Mutations in a minibinder against a Pseudomonadota pilin assembly protein

Target, the pilin assembly protein or possibly one domain of it: MKIRDLTREWERHAKGRVTRNTYAVHLPLEDAARLAALEEMYPKRRAEDLITDLLSAALEELEASLPYRQGSEVIAEDEQGDPMYEDAGPTPRYLELSRQHLQAMLDQEDGTAGQ

Starting minibinder, 82 residues: SEEEEKEKEVEEEYERIKKFIEREVEKGKEGMSLEKVEKILLTRAKQLENQAIEEGVRKLAIEKYKKLKKLIEKALEELKKQ

Structure prediction before any mutation:
């Protein structure tokens, strides 16, 4: 690995940080059974790695499924020159909340009393 | 072939959308508020994502839309540094 590639790998690890707090959940039995099967099939993976990977993939897919809903205000022209309307669907609020919580979590990890 | 024509059309659409992104980023460099540029780019990204899913576009076309979304996110991050 070249030195220039090493710094890129370090940045990727920093951006892949996990919370210090845990989430305690009771899973549906069928889902717990599925996870147990995956643990047997892929014994080099820890259960928490399976859970975090699956959750990240599910959240990305959920976000993609959120609908665009044409609002009433034209905010720009698109690449074809047609009027482009604001998104009156759930995505703008979801993204705003997600960014606010992420920033709060990052501030908590980087900051201590007396930063 | 019909498949080749569809792939060419998808690539042309990708290039038009890329130029749209570059245009809006340039407006941000020229004084349009970061909030407005972000709203425009994120709105277009969501429209394109929904269209690709609803139309059942080929996996390659969906991957191009994902690349455009990442380009938008990177461009917005760059503008925040101003």
């Amino acid at each position: 690995m070249k030195i220039r590639d090493l710094t890129r790998e370090w940045e990727r690890h920093a951006k892949g940080r996990v919370t210090r707090n845990t989430y305690a959940v009771h899973l549906p039995l069928e889902d717990a059974a599925r996870l147990a099967a995956l643990e047997e099939m892929y014994p080099k993976r820890r259960a928490e790695d399976l859970i975090t990977d699956l959750l990240s993939a599910a959240l990305e897919e959920l976000e993609a499924s959120l609908p665009y809903r044409q609002g009433s205000e034209v905010i720009a022209e698109d690449e074809q020159g047609d009027p482009m309307y604001e998104d009156a669907g759930p995505t703008p609020r979801y993204l705003e909340l997600s960014r606010q919580h992420l920033q709060a979590m990052l501030d908590q990890e980087d900051g201590t009393a007396g930063q | 072939s019909e498949e080749e024509e569809k792939e060419k059309e998808v690539e042309e659409e990708y290039e038009r959308i890329k130029k749209f992104i570059e245009r809006e980023v340039e407006k941000g460099k020229e004084g349009m508020s970061l909030e407005k540029v972000e709203k425009i780019l994120l709105t277009r990204a969501k429209q394109l994502e929904n269209q690709a899913i609803e139309e059942g576009v080929r996996k390659l076309a969906i991957e191009k839309y994902k690349k455009l979304k990442k380009l938008i996110e990177k461009a917005l991050e760059e503008l925040k540094k101003q």

The target site ran from a helix bearing Glu63 and Ala64, through the Leu66 to Tyr68 loop, to strands presenting Ile75 and Met84 on either side of an acidic loop at Glu79. Binder helix 2 lay across this surface, and helix 1 met the acidic loop. All structures and binding effects here were computed rather than measured, and may be mistaken.

Variant 1. Binder Ile40, resting on target Ala76 and Met84, was mutated to Met, and Thr43, against target Ile75 and Met84, to Tyr. The pair was computed to be strongly unfavorable and was dropped. No reliable bound pose emerged. The longer side chains may have crowded the strands, though neither was tested alone.

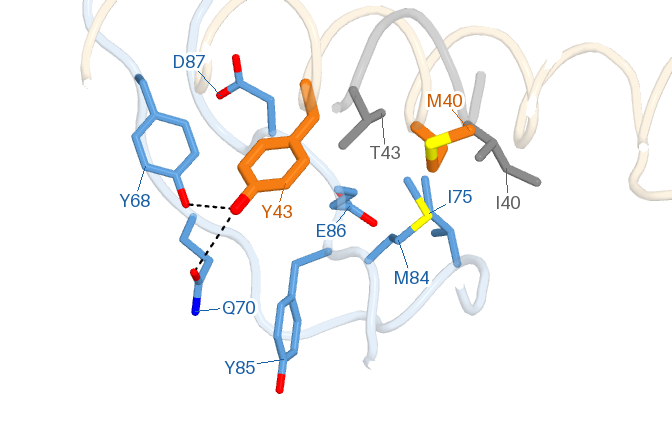
Ile40 to Met and Thr43 to Tyr, with old side chains gray, new ones orange, and target residues including Ile75 and Met84 blue. In every panel, a dashed line is a polar contact in that particular model; the description keeps to bonds found in a majority of the models.

Variant 2. Arg58 to Tyr and Ile62 to Val changed binder helix 3 residues that lacked steady target contacts. The variant was superior by the score and became the parent. Neither new residue engaged the target consistently, and binder Arg44 left target Asp78, so the contacts did not explain the gain.

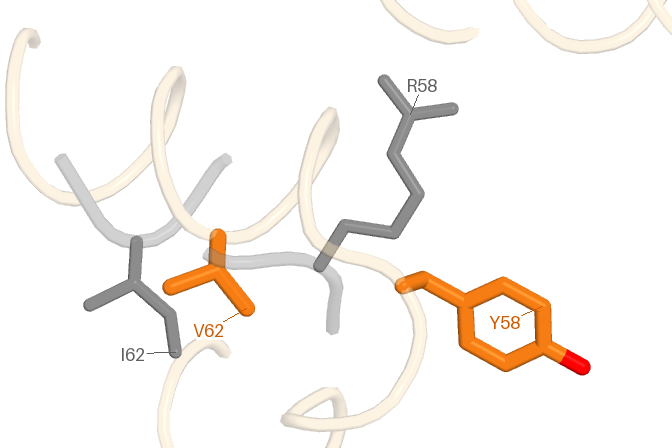
Arg58 to Tyr and Ile62 to Val, with no target residue near enough to draw.

Variant 3. Binder Glu49, which lay against target Ala64, was mutated to Phe. This was predicted to diminish binding sharply, and the parent was kept. The binder could no longer be placed with confidence, perhaps because a rigid ring did not fit so close to the target helix.

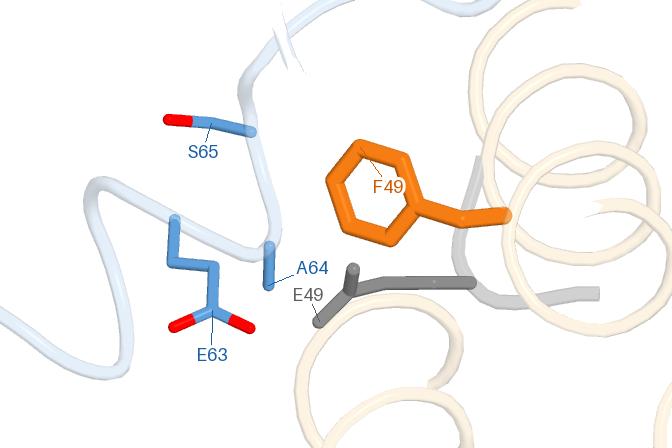
Glu49 to Phe beside target Glu63, Ala64 and Ser65.

Variant 4. Glu49 to Phe, at the same Ala64 contact, was combined with Lys67 to Ala, at a binder helix 3 position with no stable target partner. The result was far inferior by the score and was discarded. The pose was again uncertain, so trimming Lys67 did not offset the presumed crowding.

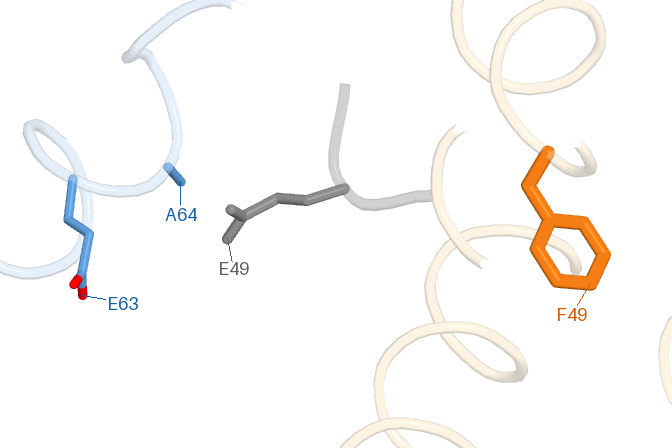
Glu49 to Phe, overlaid on the parent's pose, near target Glu63 and Ala64.

Variant 5. Binder Arg44, which formed a salt bridge with target Glu79 and touched Met84, was mutated to Lys. Predicted binding was about the same, and Arg stayed. Lys preserved both interactions, while binder Lys39 gained a salt bridge to target Glu73. Either long, positive side chain seemed to serve.

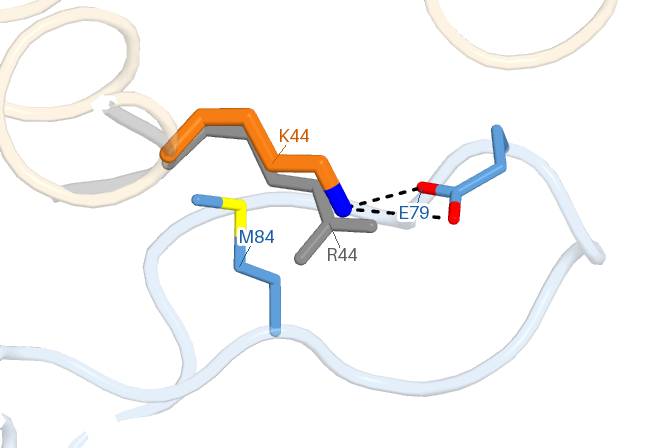
Arg44 to Lys with target Glu79 and Met84.

Variant 6. Leu48 to Phe and Asn50 to Thr were made in binder helix 2. Leu48 had no lasting target contact, whereas Asn50 hydrogen-bonded to the backbone of target Leu66 and Tyr68 and touched Pro67. The modelled interface improved, making this the parent. Thr50 kept the Tyr68 backbone bond and packed against that residue, while Phe48 stayed unengaged. Binder Lys46 and Val62 reached target Pro67 and Ala64 respectively, although some contacts with target Glu79 and Glu86 lapsed. A closer fit at the Tyr68 loop was plausible, but neither mutation could be credited separately.

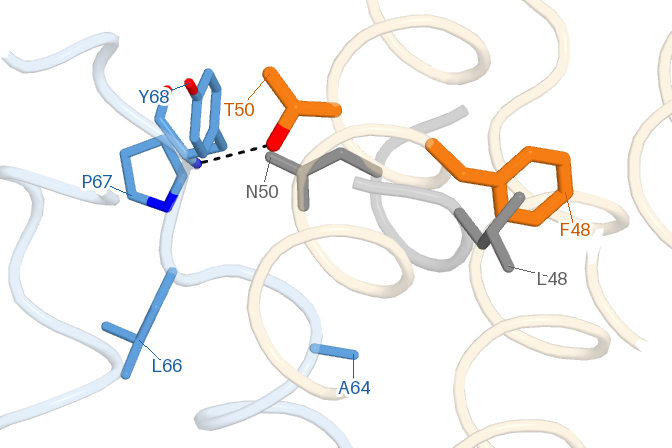
Leu48 to Phe and Asn50 to Thr with target Ala64, Leu66, Pro67 and Tyr68.

Variant 7. Binder Lys46 was mutated to Ala. The lysine had hydrogen-bonded to the backbone of target Glu63, Ala64 and Leu66, and lain against Leu66, Pro67, Tyr68 and Thr91. The mutation was predicted to impair binding and was not kept. Ala retained only the Tyr68 contact, and helix 3 lost interactions with target Glu61 and Glu63. The lysine's ammonium group probably satisfied exposed carbonyls at the end of the target helix, which a methyl group cannot do.

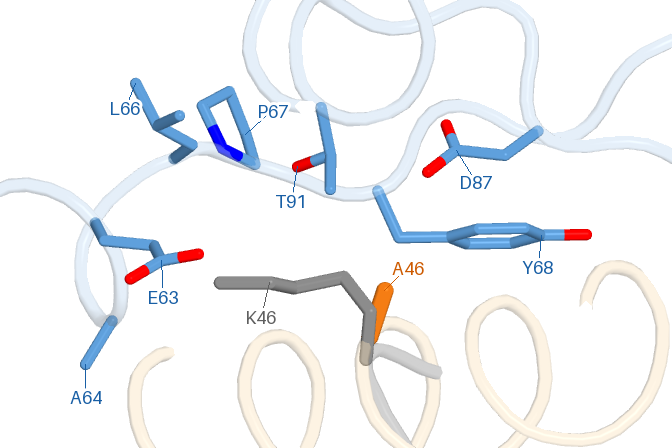
Lys46 to Ala amid target Glu63, Ala64, Leu66, Tyr68 and Thr91.

Variant 8. Lys19 to Glu reversed a charge on binder helix 1 that had no regular contact with the target. The computed effect was neutral, leaving the parent in place. Glu19 also found no partner, which probably explained the tolerance, though binder Thr43 lost touch with target Met84.

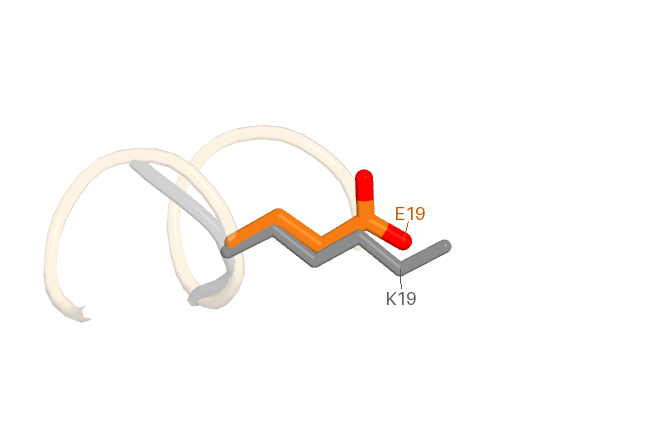
Lys19 to Glu, with no target residue within drawing range.

Variant 9. Binder Phe20, lying over target Asp78 and Glu79, was mutated to Leu. The variant was roughly level by the score, and Phe remained. Leu reached only Glu79, but binder Arg16 now touched that residue too, and binder Arg23 bonded to the Asp78 backbone, possibly compensating.

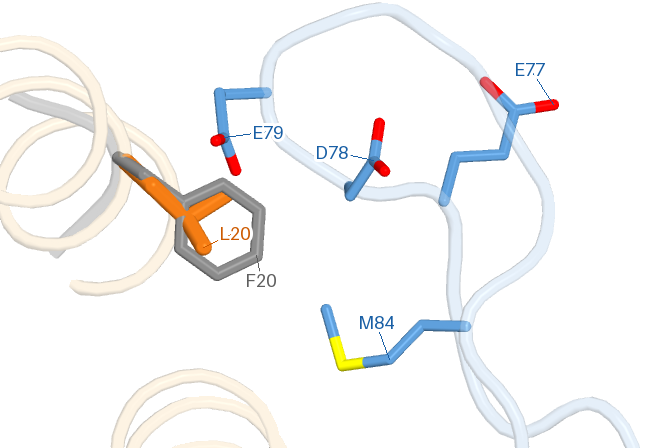
Phe20 to Leu near target Asp78, Glu79 and Met84.

Variant 10. Binder Glu49, still against target Ala64, was mutated to Thr. This was predicted to boost binding and was carried forward. Thr kept the Ala64 contact, binder Tyr58 and Val62 settled against target Glu61, and binder Phe20 reached target Met84, although binder Lys66 lost its salt bridge to Glu61. A compact, neutral residue may have allowed a closer approach to the acidic helix than either Glu or bulky Phe.

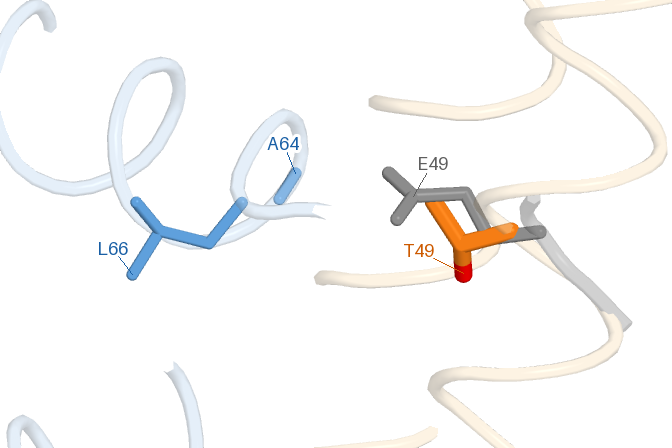
Glu49 to Thr beside target Ala64 and Leu66.

Variant 11. Binder Glu38, salt-bridged to target Arg99, was mutated to Asn, and Lys39, against target Ile75, to Gly. Predicted binding hardly moved, and the parent stood. Asn lost the bridge, Gly only grazed Ile75, and binder Lys46 lost packing against target Pro67 and Tyr68. The original contacts at 38 and 39 apparently contributed little overall.

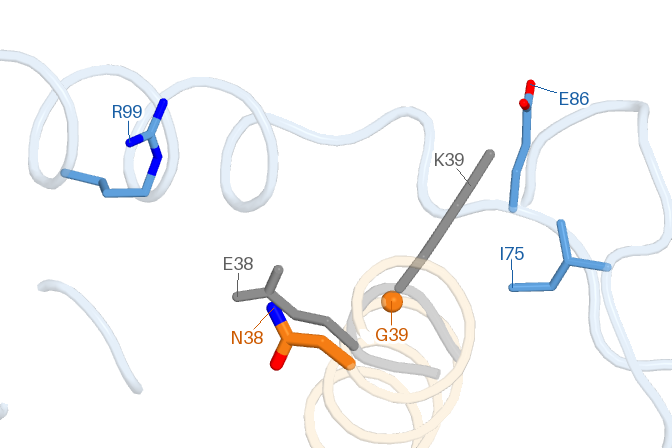
Glu38 to Asn and Lys39 to Gly with target Ile75, Glu86 and Arg99.

Variant 12. Binder Leu42, which touched target Leu95, was mutated to Tyr. The change was computed to be about neutral and was not adopted. Tyr still met Leu95, with small contact shifts elsewhere, suggesting room for a ring but no added benefit from it.

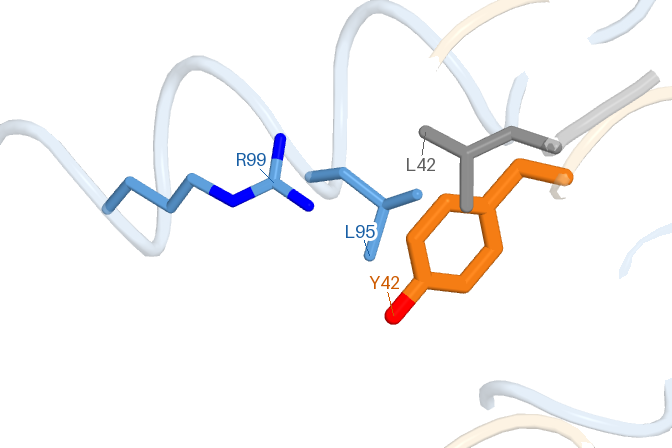
Leu42 to Tyr near target Leu95 and Arg99.

Variant 13. Binder Lys39, against target Ile75, was mutated to Glu. The modelled interface held about even, so Lys was retained. Glu also leaned on Ile75, and binder Lys36 gained a hydrogen bond to that residue's backbone. As with Gly, the charge at 39 appeared unimportant.

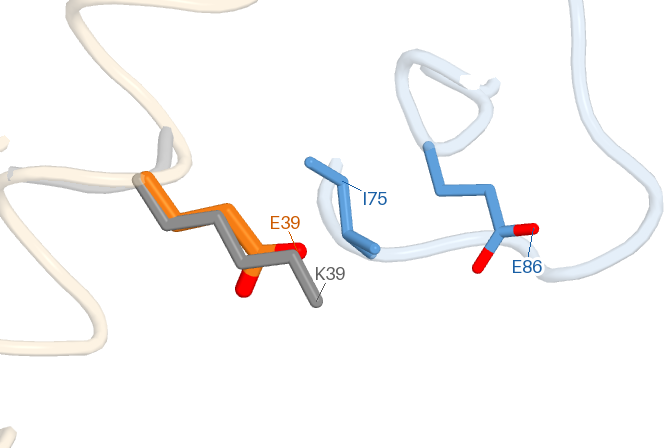
Lys39 to Glu with target Ile75 and Glu86.

Variant 14. Binder Lys46, bonded to the backbone of target Glu63, Ala64 and Leu66, was mutated to His, and Lys69, salt-bridged to Glu63, to Tyr. The modelled interface deteriorated, and the parent was kept. His46 touched only target Thr91, Tyr69 merely brushed target Glu63 and Leu95, and binder Gln47 lost its hydrogen bond to target Tyr68. Like Ala, His probably lacked the reach and charge for the backbone carbonyls, although the mutation at 69 may also have contributed.

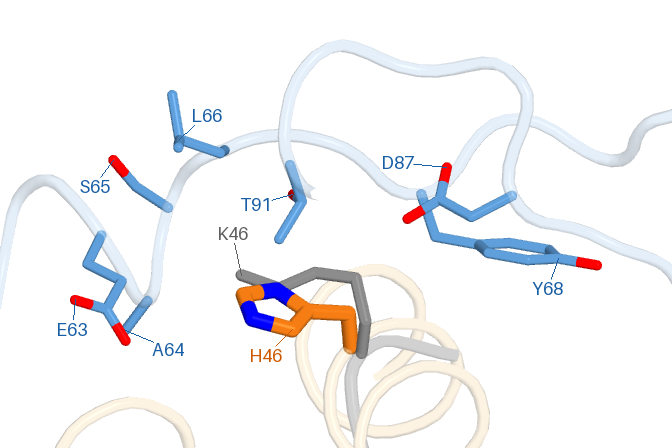
Lys46 to His among target Glu63, Ala64, Leu66, Tyr68 and Thr91.

Variant 15. Binder Ile17, in marginal contact with target Glu79, was mutated to Val, and Tyr58, which packed against and hydrogen-bonded to target Glu61, to Lys. The variant was comparable by the score and was set aside. Val had no persistent contact, while Lys58 formed a salt bridge with Glu61, plausibly replacing one polar interaction with another.

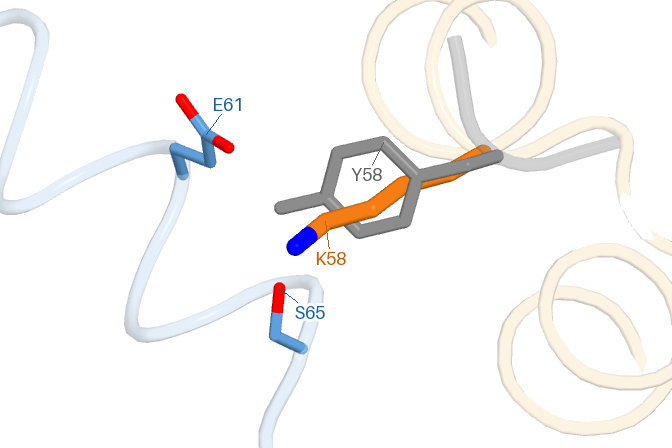
Tyr58 to Lys beside target Glu61 and Ser65.

Variant 16. Binder Phe20, now covering target Asp78, Glu79 and Met84, was mutated to Met. Predicted binding was essentially unchanged, and the parent remained. Met kept those contacts, suggesting that an aromatic ring was not required.

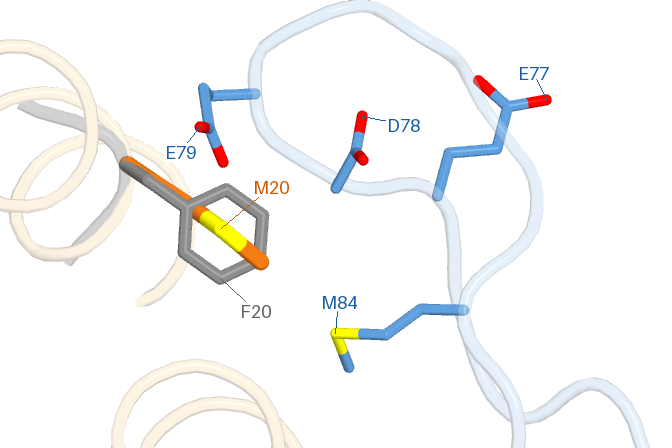
Phe20 to Met with target Asp78, Glu79 and Met84.

The best design was variant 10, far superior to the start by the score and with a confidently modelled interface. It carried Leu48 to Phe, Glu49 to Thr, Asn50 to Thr, Arg58 to Tyr and Ile62 to Val.

Final sequence: SEEEEKEKEVEEEYERIKKFIEREVEKGKEGMSLEKVEKILLTRAKQFTTQAIEEGVYKLAVEKYKKLKKLIEKALEELKKQ

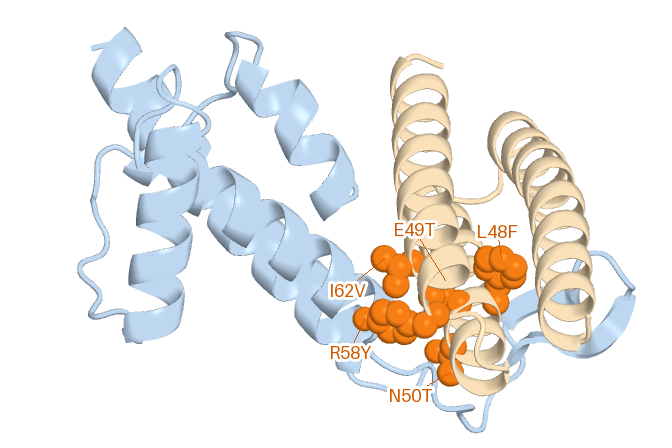
The final complex, with the target pale blue, the binder pale orange and side chains differing from the start as orange spheres.

The predictions favored a binder anchored by helix 2, with Lys46 reaching the target backbone at Glu63, Ala64 and Leu66, and a small, neutral residue such as Thr at 49 against target Ala64. Binder Gln47 and Thr50 supplied hydrogen bonds at target Tyr68, while binder Ile40 and Thr43 covered the strands around target Met84. Near target Glu79, binder position 44 accepted Arg or Lys, and position 20 accepted hydrophobic Phe, Leu or Met. Helix 3 met target Glu60, Glu61 and Glu63 with hydrogen-bond donors and positive charges from Tyr58, Tyr65, Lys66 and Lys69. Binder positions 19, 38, 39 and 42 tolerated the mutations tried. The predictions disfavored shortening Lys46, placing a bulky ring at 49, and combining Met at 40 with Tyr at 43.